Variants of a minibinder against a bacterial HMA domain-containing protein

The target was a bacterial HMA domain-containing protein, with this sequence: MFKRIFILQTIMFTSFISACKQNQNECVYEGLKYECGVLVLSVAKEYVESAELADFSKVNSGYLRLVDPELGRVIIEFDKNIESNLLKSHIQALSSIKGVKRVHYLPASQVD

The starting binder was: QRYFTDNMTRAELERFLSENFVRVEQVPNRYAEEFLAEDASGEHFLINANPRKDGTYIVSFRPNPEGFRYRPQQ

Predicted complex (target, then binder):
């Protein structure tokens, strides 16, 4: 009985993985590249400073990178290793907060 | 992996910075006071103090492994 060696294509495929650019703060969510653990909120201006948004960040170990009352925009960072399902559940929970219009991922920065 | 968010007066913010860190540097930020900080153990943090209309701040901080080379992307 001899072994069949038809996995040369597999070896060649694994070599190509090292050619992909890997940013340590770059994650793939739903097939697209984003900053790991970062959410962007569009918020009605009168709700940008609400206790509910600050409390969410406090309870869920968030970092408020940006609170912009003029644009109605909030950026929250979570741990870069946050599970994708948990980050998605944060989107759902944040979207339920009064005054929050939209929650989405932050596109990854383009280097060079 | 220590993340923190709380509300502080100006005096509480200044006390927080002075009591917890041996080095603090403020970096440019259009909307907030943002600080790079190092504690006595040599760990680095990023601190953001977002002003509220009542004169208090929403203060949050996180680990900052880039240390004082960190540049904001806002």

Every structure and outcome here came from a model's prediction, and none from an experiment.

Step 1. The starting binder served as the first reference, the design to beat, and received Y3V and Y31M. Its Tyr3 had rested against target Ser61, Tyr63, Phe78 and Asp79, and its Tyr31 against target Leu66. In this variant, the predicted hold on the target was weaker. The binder could not be placed reliably, so lost aromatic packing in either loop was only a possible cause.

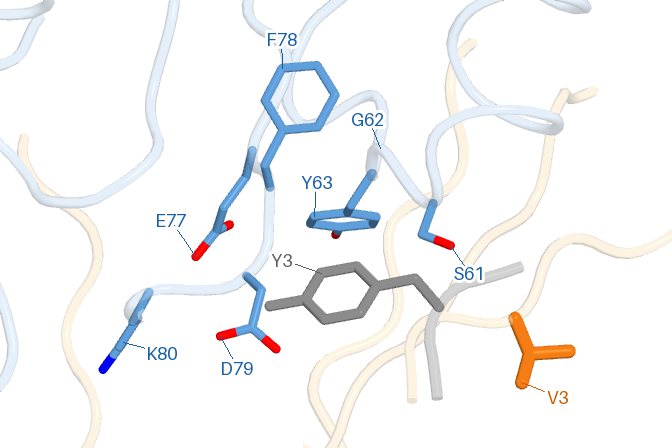
Y3V near target Ser61, Tyr63, Phe78 and Asp79, with the old side chain gray, the new one orange and target residues blue. Here and below, any dashes link polar atoms that lie close in one sampled model; the text counts only contacts that most of the models share.

Step 2. Q73E changed a loop glutamine that had hydrogen-bonded to target Ser109. Carrying it, the binder was predicted to bind much like the reference. The binder shifted, and Glu73 formed a salt bridge with target Arg65, apparently trading one polar contact for another of similar worth.

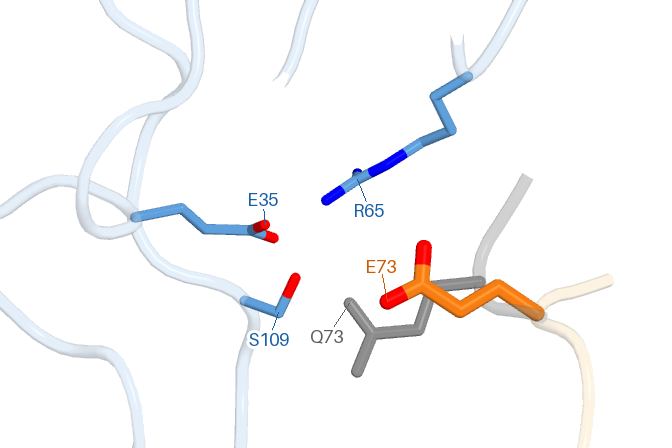
Q73E with target Glu35, Arg65 and Ser109.

Step 3. T5Y and N48W altered two strand residues. Binder Thr5 had touched target Lys58 and hydrogen-bonded to Ser57 and the Gly62 backbone; binder Asn48 had lain against target Tyr63 and bonded to the Arg65 backbone. When both edits were introduced, predicted binding declined. No dependable pose emerged, perhaps because bulky rings could not fit where short polar groups had reached the target's backbone.

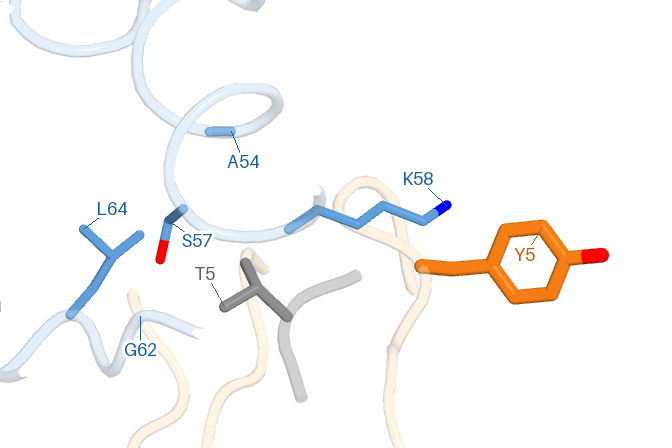
T5Y, laid onto the reference pose, near target Ser57, Lys58 and Gly62.

Step 4. L46V shortened a strand residue lying against target Tyr63, and Q73L replaced the hydrogen-bond partner of target Ser109. The pair was roughly neutral for predicted affinity. In a shifted pose, Val46 still met target Tyr63, while Leu73 only grazed target Arg65. A smaller hydrophobic side chain seemed adequate at position 46.

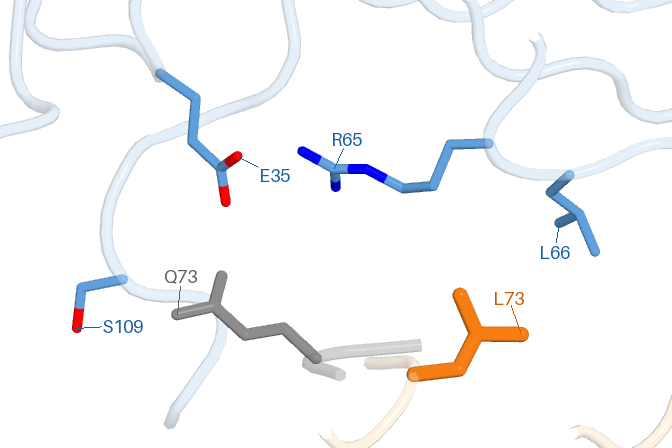
Q73L with target Arg65, Leu66 and Ser109.

Step 5. Y31E and R52V replaced the loop tyrosine on target Leu66 and the strand arginine on target Glu49. The modelled hold on the target was essentially unchanged. Glu31 found no lasting partner, whereas Val52 still touched target Glu49, suggesting that neither the ring nor the positive charge was essential.

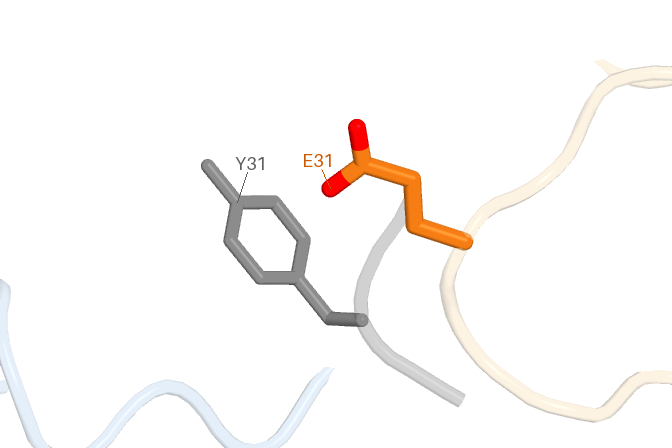
Y31E, with the old binder laid onto the new pose and no target residue close enough to draw.

Step 6. A40P, at a loop position with no stable target contact, came with Q73L, at the glutamine bonded to target Ser109. This binder was expected to bind about as well as the reference. Neither new residue engaged the target consistently, another sign that the bond to Ser109 was dispensable.

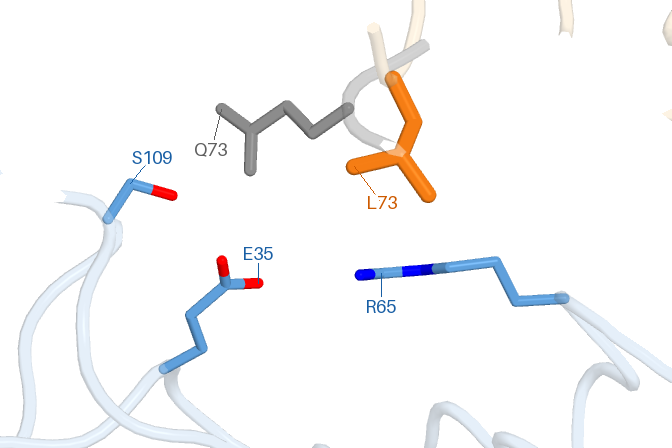
Q73L with target Glu35, Arg65 and Ser109.

Step 7. N48Q added one methylene to the asparagine that had touched target Tyr63 and bonded to the Arg65 backbone. With this edit alone, computed binding declined, and the binder's placement became uncertain. Since glutamine kept the amide group, the position probably depended on holding that group at a particular distance.

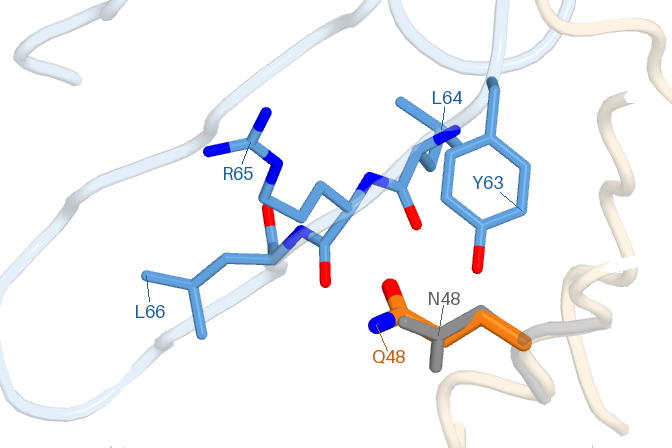
N48Q, laid onto the reference pose, beside target Tyr63, Leu64 and Arg65.

Step 8. T5S trimmed the threonine contacting target Ser57, Lys58 and Gly62, and I58L reshaped a strand residue on target Leu64. Together they had little effect on predicted affinity. Ser5 kept only target Lys58, but Leu58 reached target Ala54 as well as Leu64, and hydrogen bonds rearranged elsewhere. Gains and losses may have cancelled.

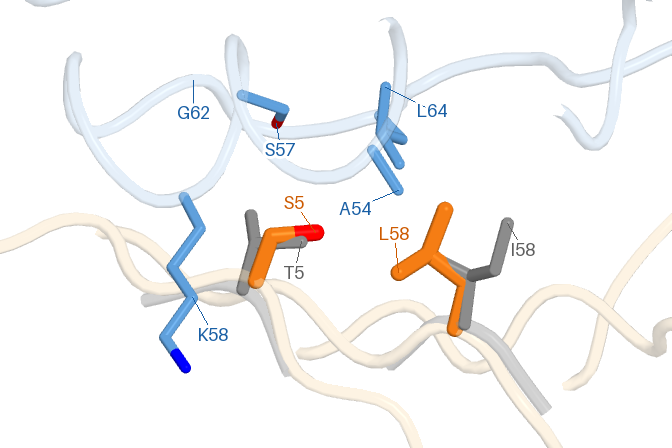
T5S and I58L with target Ala54, Ser57, Lys58 and Leu64.

Step 9. E34R reversed the charge of a strand glutamate that had hydrogen-bonded to target Tyr63. The variant's predicted hold was weaker, and there was no trustworthy pose to inspect. Arginine could not accept a hydrogen bond as glutamate had, and nearby target Arg65 may have repelled it.

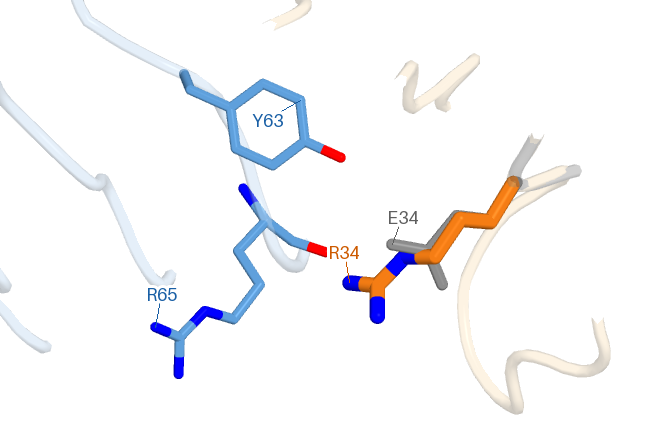
E34R, laid onto the reference pose, near target Tyr63 and Arg65.

Step 10. R62P replaced a strand arginine that had leaned on target Tyr63 and formed a salt bridge with Glu77; Q73R replaced the partner of target Ser109. Carrying both, the binder was predicted to bind worse than the reference, with no clear placement. Proline was the likelier cause, since it removed the charge and tends to disrupt strands, but it was not tried alone.

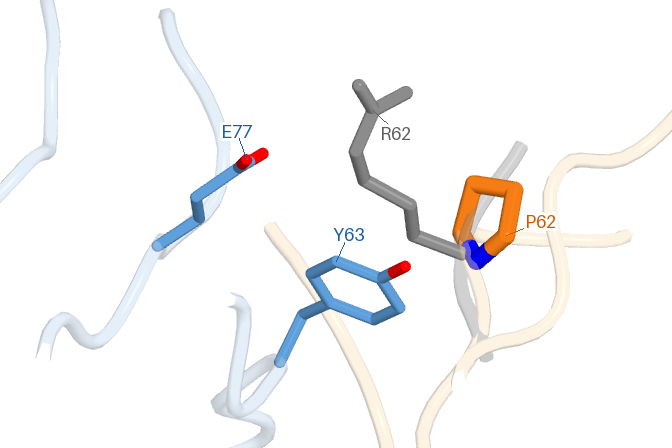
R62P, laid onto the reference pose, with target Tyr63 and Glu77.

Step 11. Y31K put lysine in place of the loop tyrosine touching target Leu66. When it was introduced, predicted binding held about steady. Lys31 kept that contact and added salt bridges to target Asp68 and Glu70. Such bridges may barely repay the cost of shedding water and restraining a flexible side chain. The starting binder remained the reference.

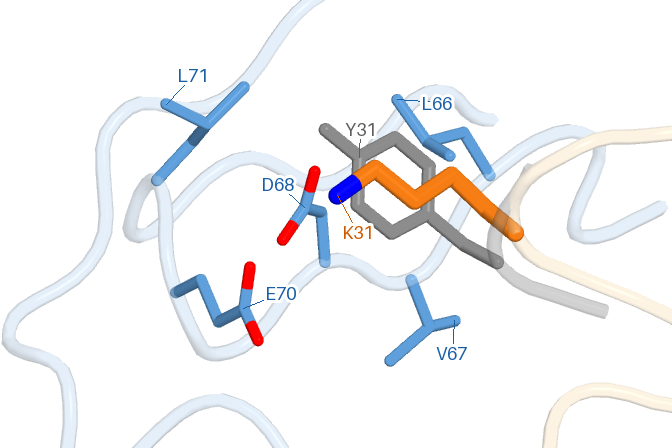
Y31K with target Leu66, Asp68 and Glu70.

Step 12. R52M and K53S changed two neighbours of target Glu49, which binder Arg52 had touched and binder Lys53 had bonded through its backbone. The pair enhanced predicted affinity and was carried forward in a new reference. Met52 lay against target Glu49 and Val67, while Ser53 kept the backbone bond and added a side-chain bond to Glu49. Either the nonpolar packing or the hydroxyl could have supplied the gain.

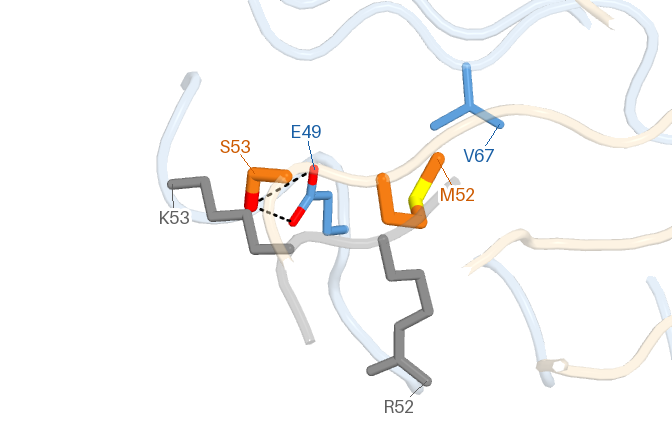
R52M and K53S with target Glu49 and Val67.

Step 13. Y3W enlarged the loop aromatic that, in this reference, touched target Ser61, Gly62 and Tyr63. The computed hold on the target stayed about the same, and the edit was not kept. Trp3 additionally reached target Phe78 and Asp79, so wider coverage there seemed to bring no net benefit.

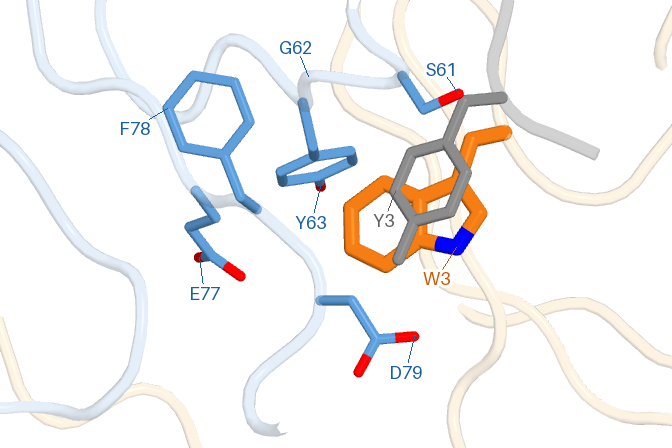
Y3W with target Ser61, Tyr63, Phe78 and Asp79.

Step 14. F61K replaced a strand phenylalanine that had only brushed target Tyr63. Carrying it, the binder was predicted to bind far better, and it became the reference. Lys61 also made only glancing contact, and binder Tyr3 lost its packing against target Gly62 and Tyr63. The contacts did not explain the gain; lysine may simply have suited the binder's own fold or surface better.

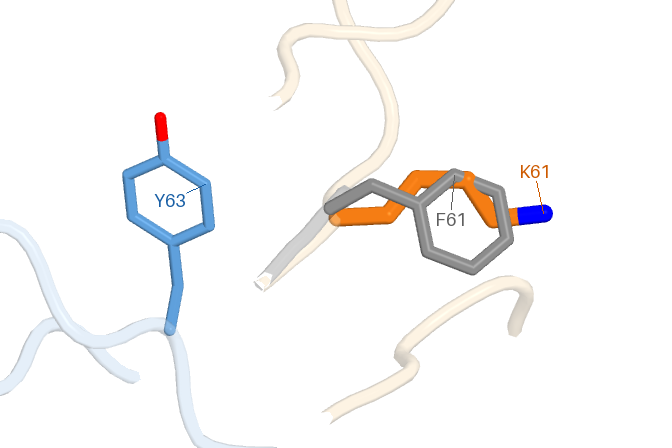
F61K beside target Tyr63.

Step 15. F4R and N7V changed the first strand, where Phe4 had skimmed target Gly62 and Asn7 had had no regular target partner. When they were introduced, predicted binding improved, and both joined the reference. Neither new residue held a target contact, leaving the gain unexplained by the interface. Valine's preference for strands, or a more polar surface at position 4, might have helped.

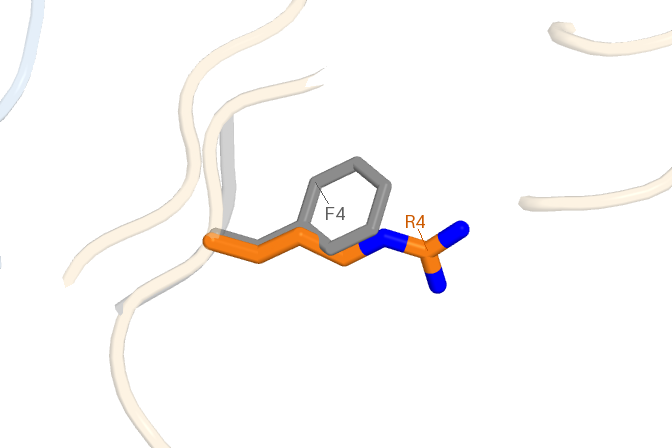
F4R, with no target residue near enough to draw.

Step 16. E34K reversed a glutamate by then only just touching target Tyr63, and R62A removed the arginine engaging target Tyr63 and Glu77. The pair greatly reduced predicted affinity, and no reliable complex was obtained. A positive charge at position 34 and the loss of the salt bridge were both plausible causes, echoing steps 9 and 10.

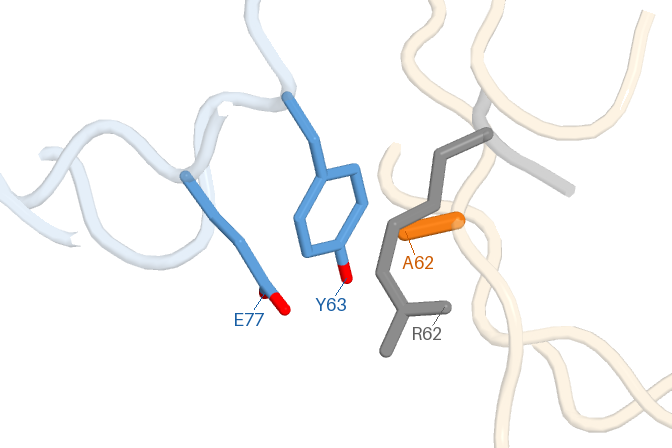
R62A with target Tyr63 and Glu77.

Step 17. M52R restored arginine beside target Glu49, while S60A changed a strand serine that had nestled against target Tyr63 and Leu64 and bonded to the Leu64 backbone. In this variant, the predicted hold was far weaker. Arg52 still touched target Glu49, but Ala60 kept only Tyr63, and binder Tyr3 and Thr5 lost bonds to target Asp79 and Ser57. The missing hydroxyl was a likely contributor, though the two edits were not separated.

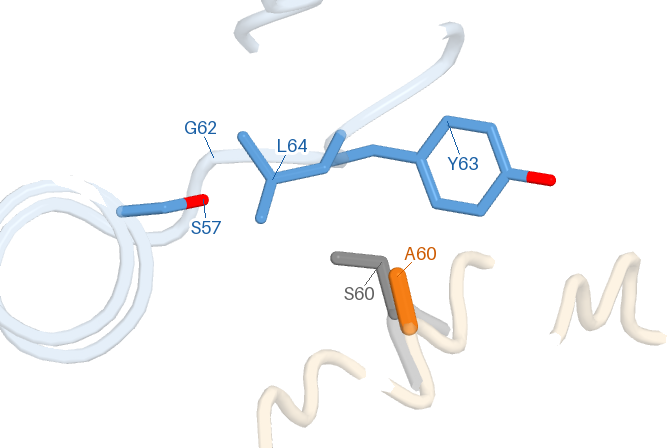
S60A with target Ser57, Gly62, Tyr63 and Leu64.

Step 18. L46P and S60E replaced two strand residues against target Tyr63, the serine also bonding to the target's Leu64 backbone. Carrying them, the binder was expected to bind far worse than the reference, and it could not be positioned with confidence. Proline may have distorted its strand, and glutamate may have forced a charge into too small a space.

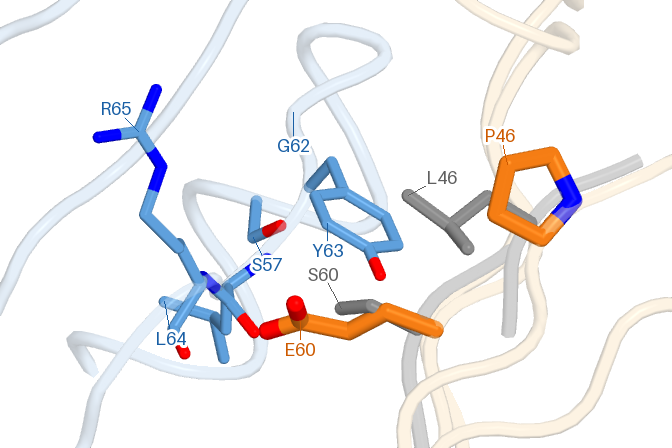
S60E and L46P, laid onto the reference pose, near target Tyr63, Leu64 and Arg65.

The best design overall came from step 15 and carried F4R, N7V, R52M, K53S and F61K. It was predicted to bind far better than the start, with a confidently modelled interface.

Its sequence was: QRYRTDVMTRAELERFLSENFVRVEQVPNRYAEEFLAEDASGEHFLINANPMSDGTYIVSKRPNPEGFRYRPQQ

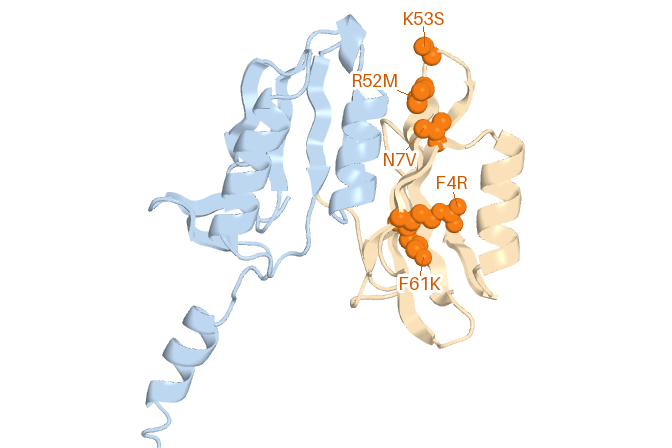
The whole final complex, with the target pale blue, the binder pale orange and side chains that differ from the start as orange spheres.

So what did this target want? The predictions favored a binder that surrounded target Tyr63 and hydrogen-bonded to the adjoining backbone with short polar side chains. Binder Asn48, Asn50 and Ser60 made those bonds, hydrophobic Leu46 and Ile58 supplied packing, and Arg62 both covered target Tyr63 and paired with target Glu77. Binder Thr5 and Asp6 held the target's helix at Ser57 and Lys58, and methionine and serine together were favored at binder positions 52 and 53, beside target Glu49. With little direct contact, binder Lys61 and the pair Arg4 and Val7 were favored too.

Binder position 3 accepted either tyrosine or tryptophan, and positions 31 and 73 tolerated several changes, although new salt bridges there brought no predicted gain. The predictions argued against lengthening binder Asn48 or making position 34 positive. On the less certain evidence of paired edits, they also disfavored replacing Ser60 or Arg62, adding bulk at position 5, and putting proline in the contacting strands.